User: The target is a bacterial YCII-related domain-containing protein, possibly just one domain of it, and the binder is a 117-residue nanobody. Where does the model place it?

Target: MRVMVLVKATTESEAESAPPEWTAEMMQAMGRFNDDLREAGILLAAEGLQPSRHGKRVAFDGADRTVIDGPFAQTSELVAGYWLWEVRDMDEAVAWVKRCPNPMPVPSEIEIRPLYERRASD

Starting nanobody: EVQLVESGGGLVQPGGSLRLSCVGSGRIFSNYPMGWYRQAPGQEPEFLARILTDGTTKYADSVKGRFTISRDLAKSTVYLQMDYLKPEDTAVYYCNAEWGFPIASAWGQGTQVTVSS

This is the structural model for those sequences.
């Protein structure tokens, strides 16, 4: 099954004008974790996202299309980055996330969300 | 902001060697995992090698024993030494930095390597 693994934003990550203050140790730990995912055949895609102040939303209401510039409220609901994984089940995904180094210099959360699955046409 | 520039590509005969260089600029170059990928026309990009900040290296099976990644932190440069080159090594070679979170990739413009008799 495929899952989106969403790194939730923090007040600090939303305020950053440059990459977070990451030590060489933190970067090595994340690099090693990502390599472990690749070796296990789990990692399909991953990207970091800029703070929401660089983002836009397009609001849909009937025929109306309204552009809303960031930043956006409810920081803990925003996404700072993501992976896409191929795992057996949610228990495996949770087990891998527990091995992940904390992606932020402060307490943070990672949300795991299953994709809708489709069978390939024969 | 991270910017990467590859160099050292060219035409080489089978069995020959090339050394690719990737010069980086940016504030925390020494903290980034760095790597090399290649892409032949009409194919998916292929991972070749990665080096972590502590010097730990990893290689794809297809190039293990023939390619060597190294880095010179003082020069902000990563190297790919390619030995015993084969026609199937013909591709555009890209340097990569994995900065940010969980992965934010910076890529160079690429350097062409052609292995032909």
């Amino acid at each position: 099954m495929r899952v989106m693994v969403l790194v939730k934003a923090t007040t600090e990550s939303e305020a950053e004008s440059a990459p977070p203050e990451w030590t060489a140790e933190m970067m090595q730990a994340m690099g090693r974790f990502n390599d472990d995912l690749r070796e296990a055949g789990i990692l399909l895609a991953a990207e970091g996202l800029q703070p929401s102040r660089h983002g836009k939303r397009v609001a849909f209401d009937g025929a109306d299309r309204t552009v809303i510039d960031g930043p956006f409220a409810q920081t803990s609901e925003l996404v700072a980055g993501y992976w896409l994984w191929e795992v057996r089940d949610m228990d495996e995904a949770v087990a891998w996330v527990k091995r992940c180094p904390n992606p932020m210099p402060v307490p943070s959360e990672i949300e795991i969300r299953p994709l809708y699955e489709r069978r390939a046409s024969d | 902001e991270v910017q990467l520039v590859e160099s050292g590509g060219g035409l080489v005969q089978p069995g020959g060697s090339l050394r690719l260089s990737c010069v980086g600029s940016g504030r925390i170059f020494s903290n980034y995992p760095m790597g090399w990928y290649r892409q032949a026309p009409g194919q998916e990009p292929e991972f070749l090698a990665r080096i972590l900040t502590d010097g730990t290296t990893k290689y794809a099976d297809s190039v293990k024993g023939r390619f060597t990644i190294s880095r010179d932190l003082a020069k902000s440069t990563v190297y790919l030494q390619m030995d015993y080159l084969k026609p199937e090594d013909t591709a555009v070679y890209y340097c990569n930095a994995e900065w940010g979170f969980p992965i934010a990739s910076a890529w160079g413009q690429g350097t062409q390597v052609t292995v032909s008799s």

Reply: Against a helical stretch of the target, roughly Ala24 to Glu39, and neighboring strands and loops. Numbering is sequential along each chain, with no antibody scheme. All structures and binding outcomes here are computed predictions, not measurements.

User: The first round changes the binder's CDR3: phenylalanine 101 to leucine and proline 102 to glycine. Phe101 rests on target Trp22, Met30 and Pro103, while Pro102 lies against Glu47 and Gly81 to Trp83, its backbone hydrogen-bonded to Asn34. What happens?

Reply: A predicted loss, with no reliable pose. Less nonpolar surface and a looser backbone could both contribute, but the mutations cannot be separated.

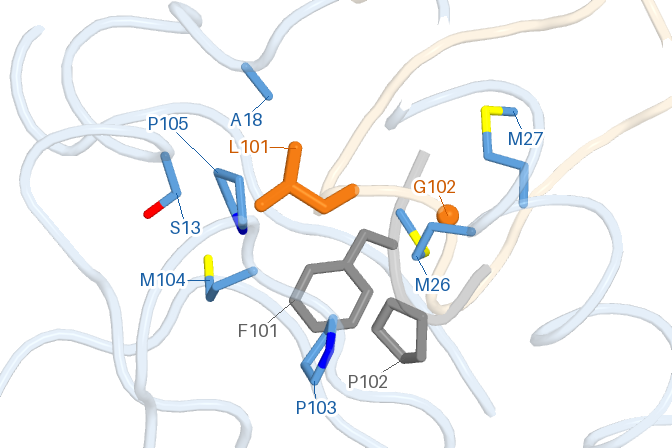
Phenylalanine 101 to leucine and proline 102 to glycine near target Met26, Met27 and Pro103, with old side chains gray, new ones orange and target residues blue. These views use one predicted model apiece and draw its polar contacts as dashes; the text follows the consensus of the predictions, so the two can differ.

User: Back on the starting design, what about proline 33 to asparagine in CDR1? The proline only grazes target Met27 and Gly31.

Reply: The calculation favors it, making this the current lead. Asn33 hydrogen-bonds to the target's Met27 backbone, which proline cannot do, and that may explain the gain. The pose also shifts: binder Arg50, Leu52 and Trp99 pick up packing, while Phe101 leaves target Trp22.

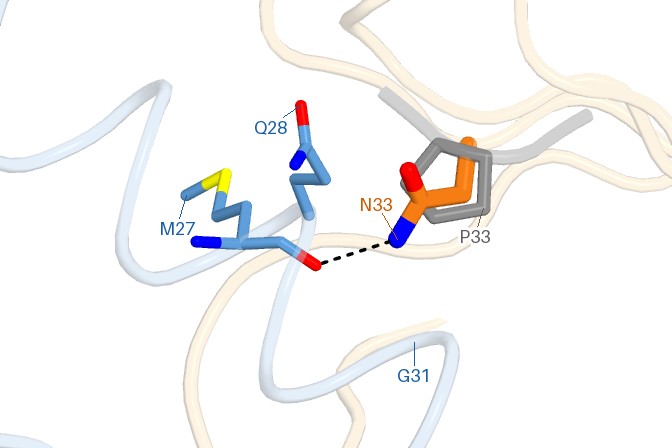
Proline 33 to asparagine, with target Met27, Gly31 and Gln28.

User: And serine 30 to aspartate? This CDR1 serine has no lasting target contact.

Reply: The prediction is essentially unchanged, so the lead stands. Aspartate finds no partner either.

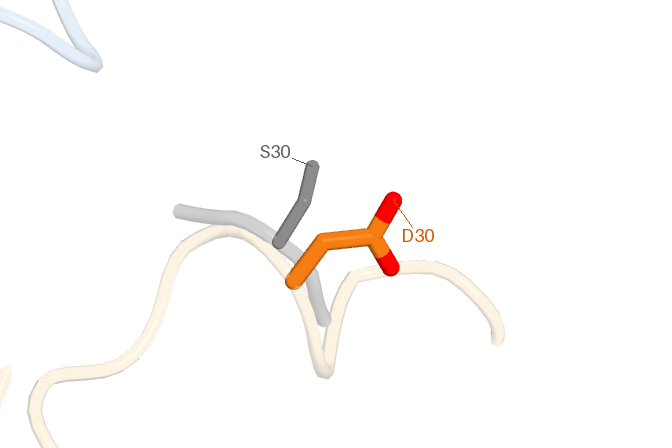
Serine 30 to aspartate, with no target residue near enough to draw.

User: In CDR2, Thr53 hydrogen-bonds to the target's Ala24 backbone. How does threonine 53 to proline fare?

Reply: About level, and it is not kept. Proline packs on target Gln28 and the binder's Asp54 gains a backbone hydrogen bond there, perhaps offsetting the lost bond and Leu52's lost contact with target Gly31.

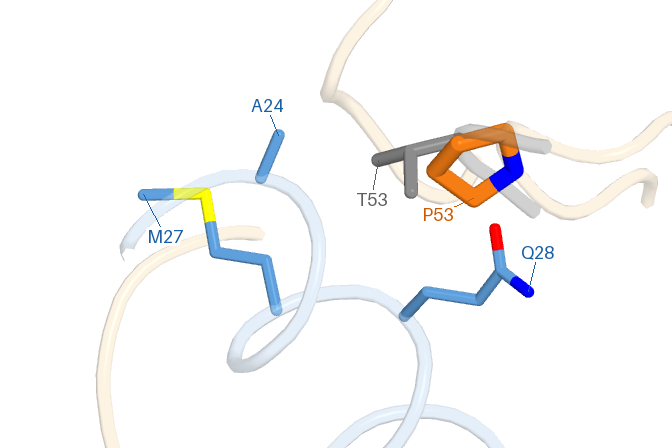
Threonine 53 to proline, with target Ala24, Met27 and Gln28.

User: What of leucine 52 to lysine? The leucine sits against Gln28, Gly31 and Arg32 on the target helix.

Reply: It is strongly disfavored, and the model finds no dependable pose. Lysine would put a positive charge near target Arg32, where a nonpolar side chain probably fits better.

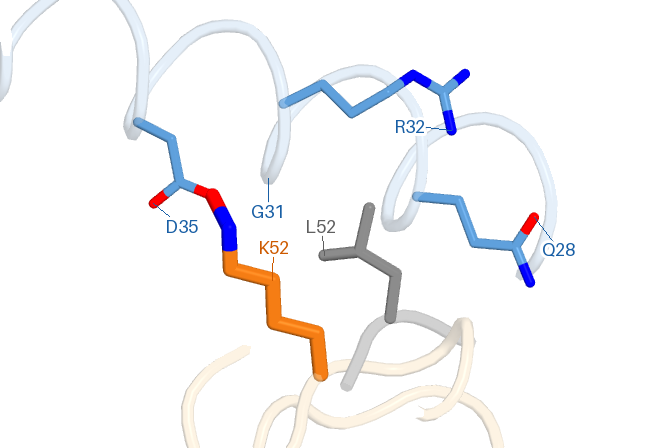
Leucine 52 to lysine, with target Gln28, Gly31, Arg32 and Asp35.

User: This round pairs asparagine 33 to methionine with glutamate 98 to tyrosine. Asn33 bonds to the target's Met27 backbone, and Glu98 in CDR3 forms a salt bridge with target Arg38.

Reply: The pair brings a large predicted loss and an uncertain pose. A hydrogen-bonding amide and a negative charge disappear together, so either could be responsible.

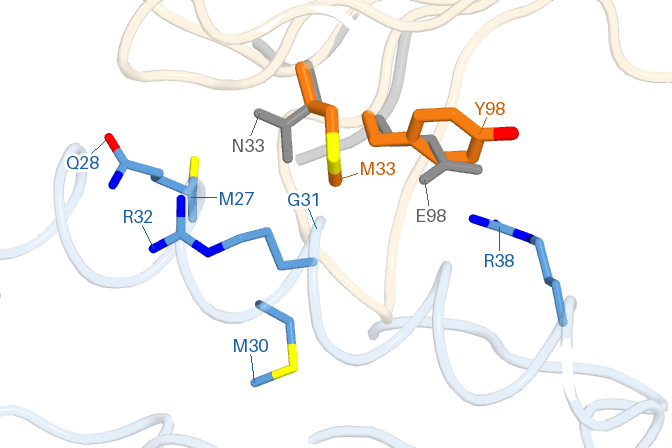
Asparagine 33 to methionine and glutamate 98 to tyrosine, overlaid on the lead's pose near target Met27, Gly31 and Arg38.

User: What about proline 102 to phenylalanine? Besides its backbone bond to target Asn34, the proline touches Ala46, Glu47, Gly81, Tyr82 and Trp83.

Reply: The calculation heavily disfavors it and settles on no trustworthy pose. The aromatic ring may be too large for this spot on the strands, or the loop may need proline's constrained backbone.

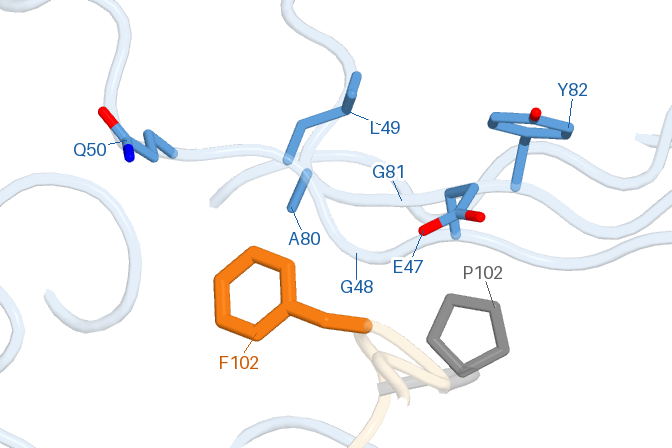
Proline 102 to phenylalanine, overlaid on the lead's pose near target Glu47, Gly81 and Tyr82.

User: Next come tyrosine 32 to phenylalanine and tryptophan 99 to valine. Binder Tyr32 has no stable contact, while Trp99 leans on target Met27.

Reply: A predicted gain, and this becomes the current lead. Phe32 now packs on Met27, which Val99 only brushes. Binder Asn33 moves its hydrogen bond to the backbone of target Gly31, and binder Arg50 gives up its Asp35 salt bridge and packs on Arg38. One aromatic ring seems to take over from another on the methionine, though neither mutation can be credited alone.

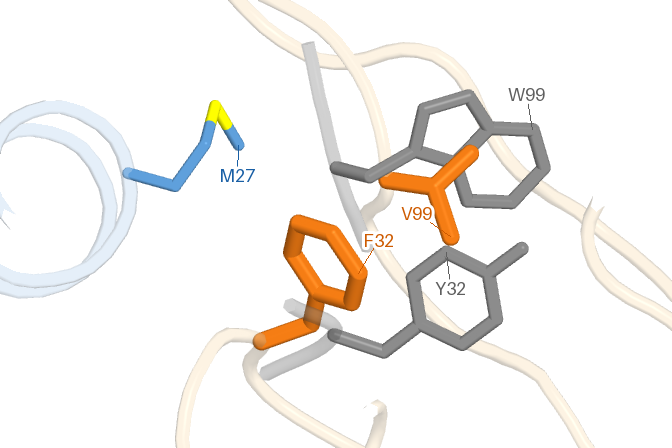
Tyrosine 32 to phenylalanine and tryptophan 99 to valine, with target Met27.

User: Binder Phe101 now nestles among target Val7, Met26, Met30, Ala80, Pro103 and Met104. What does phenylalanine 101 to aspartate do?

Reply: Predicted binding falls sharply, and no convincing pose emerges. Burying a charge among these nonpolar residues is probably costly.

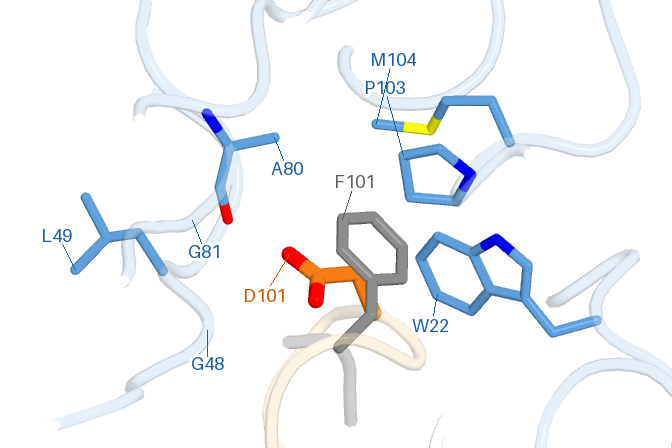
Phenylalanine 101 to aspartate, with target Ala80, Pro103 and Met104.

User: And proline 102 to valine, where the proline still meets target Asn34, Glu47 and Gly81 to Trp83?

Reply: A large predicted loss, without a reliable pose. Valine is close to proline in size, so bulk alone seems a poor explanation. The ring's shape or its hold on the backbone may matter more.

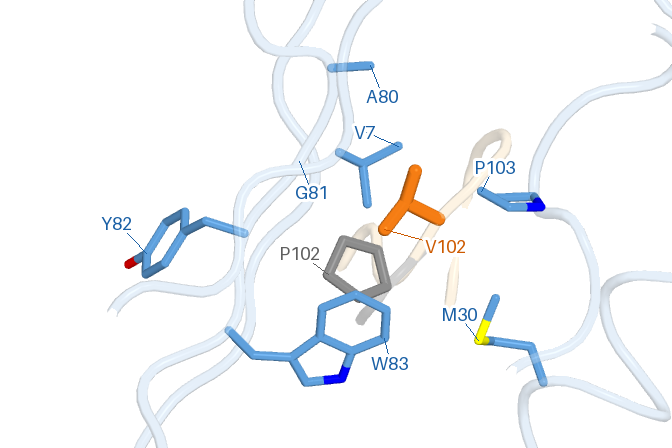
Proline 102 to valine, with target Gly81, Tyr82 and Trp83.

User: How about asparagine 31 to histidine in CDR1? The asparagine touches target Ala24.

Reply: It makes no real difference to the prediction and is dropped. Histidine touches Ala24 too, suggesting a tolerant contact.

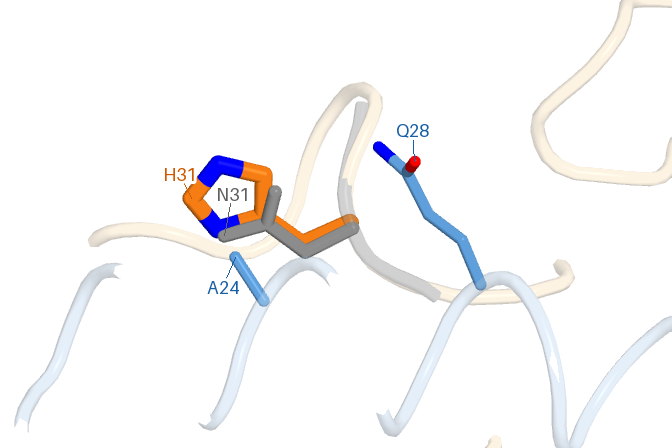
Asparagine 31 to histidine, with target Ala24 and Gln28.

User: Then phenylalanine 29 to isoleucine, also in CDR1. Phe29 makes no consistent contact with the target.

Reply: This one is favored and becomes the current lead. Isoleucine makes no consistent contact either, so the contacts do not explain the gain. An effect on loop shape is possible.

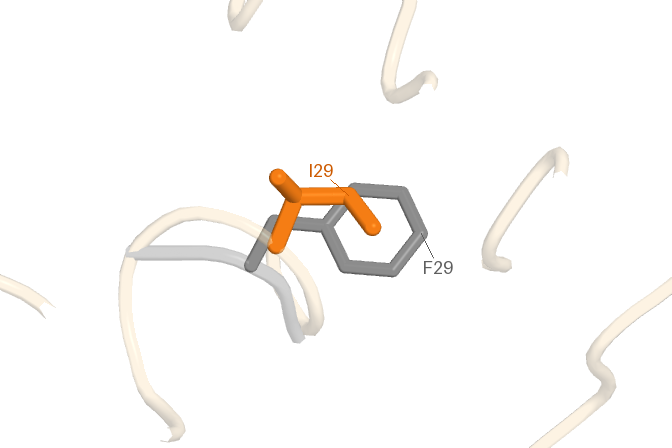
Phenylalanine 29 to isoleucine, with no target residue within drawing range.

User: What does glutamate 98 to asparagine do, given the glutamate's salt bridge with target Arg38?

Reply: It causes a steep predicted loss, and the pose becomes uncertain. Asparagine is shorter and neutral. With this mutation made alone, the result suggests that the charge pair matters.

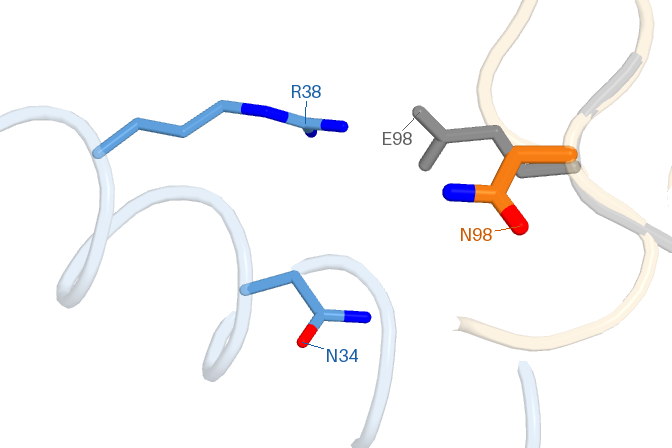
Glutamate 98 to asparagine, overlaid on the lead's pose near target Asn34 and Arg38.

User: Consider aspartate 54 to glutamate with phenylalanine 101 to proline. Asp54 forms a salt bridge with target Arg32, and Phe101 contacts target Val7, Met26, Ala80, Pro103 and Met104.

Reply: Together they are strongly disfavored. Glu54 keeps the bridge and touches target Gln28. Pro101 meets target Trp22, Met30 and Pro103, while binder Pro102 reaches Val7. Losing the aromatic ring is a plausible cause, but this round does not isolate it.

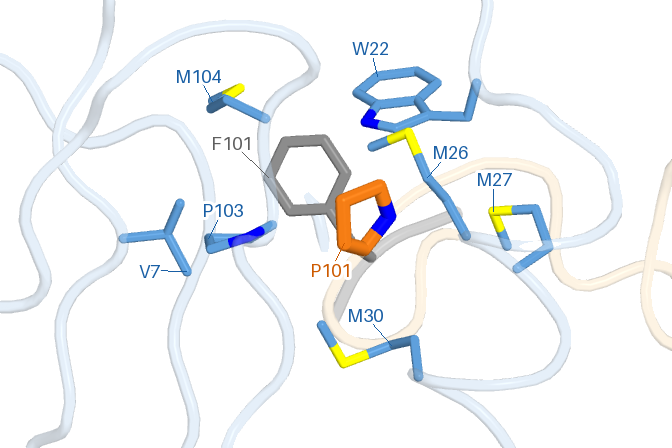
Aspartate 54 to glutamate and phenylalanine 101 to proline, with target Val7, Trp22, Met30 and Pro103.

User: And alanine 104 to leucine in CDR3? The alanine just skims target Gly48.

Reply: The result is a predicted loss. Leucine finds no steady contact, and the binder's Ile103 loses its backbone hydrogen bond with Gly48. The larger side chain may push the loop off the strand.

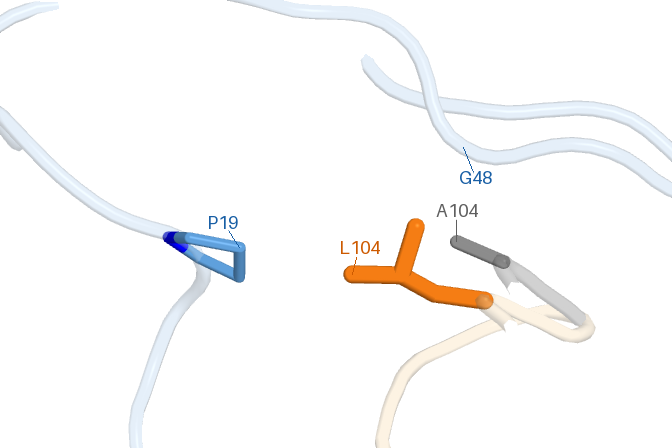
Alanine 104 to leucine, with target Pro19 and Gly48.

User: What about aspartate 54 to threonine, at the salt bridge with target Arg32?

Reply: The calculation disfavors it by a wide margin. Threonine hardly reaches Arg32, and binder Lys58 loses its bridge to target Asp35. The negative charge probably helps hold CDR2 against the helix.

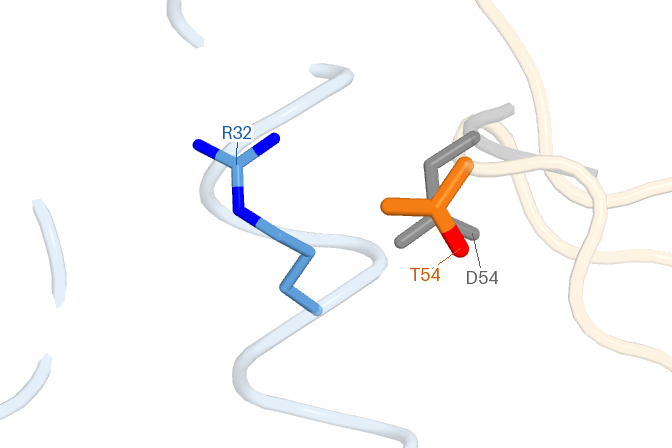
Aspartate 54 to threonine, with target Arg32.

User: And proline 102 to asparagine? The proline retains its bond to target Asn34 and its packing on Glu47 and Gly81 to Trp83.

Reply: Another large predicted loss, with no dependable pose. Aromatic, branched and polar replacements are all disfavored here, which points to a need for proline's ring.

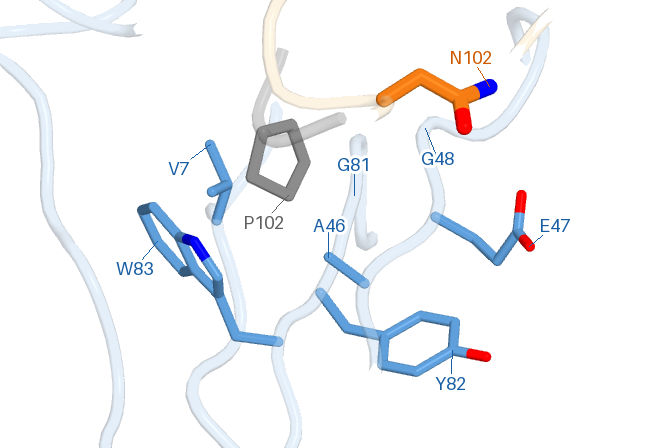
Proline 102 to asparagine, overlaid on the lead's pose near target Glu47, Gly81, Tyr82 and Trp83.

User: Which design comes out best overall?

Reply: The one carrying phenylalanine 29 to isoleucine, tyrosine 32 to phenylalanine, proline 33 to asparagine and tryptophan 99 to valine. It shows a large predicted gain over the start, with a confidently modelled interface.

Its sequence: EVQLVESGGGLVQPGGSLRLSCVGSGRIISNFNMGWYRQAPGQEPEFLARILTDGTTKYADSVKGRFTISRDLAKSTVYLQMDYLKPEDTAVYYCNAEVGFPIASAWGQGTQVTVSS

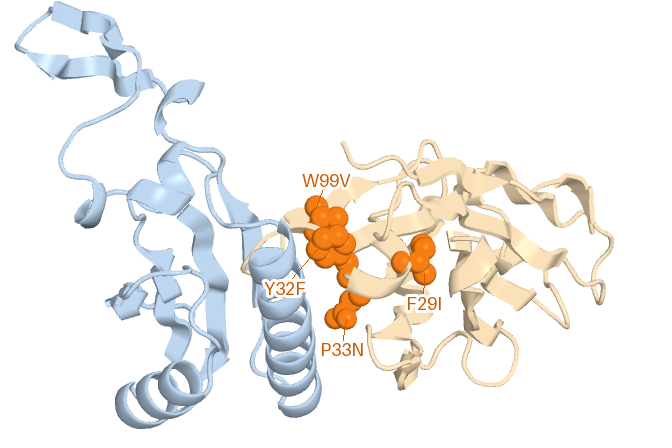
The final complex, with the target pale blue, the binder pale orange and side chains that differ from the start as orange spheres.

User: So what does this target want from a binder?

Reply: The predictions favor a CDR3 with aromatic Phe101 in the target's nonpolar patch, Pro102 against the strands, and a small residue at 104, which seems to preserve the binder's Ile103 backbone bond to target Gly48.

Along the helix, they favor acidic residues at binder positions 54 and 98, facing target Arg32 and Arg38, and nonpolar Leu52. Binder Asn33 offers a hydrogen bond to the helix backbone, Phe32 covers target Met27, and Lys58 pairs with target Asp35 and Glu39, though these last two binder residues are not tested alone. Isoleucine is favored at binder position 29 for unclear reasons, while 30, 31 and 53 tolerate the substitutions tried.

They disfavor replacing the binder's Pro102, neutralizing either acid, adding bulk at 104, and placing a negative charge at 101 or a positive one at 52.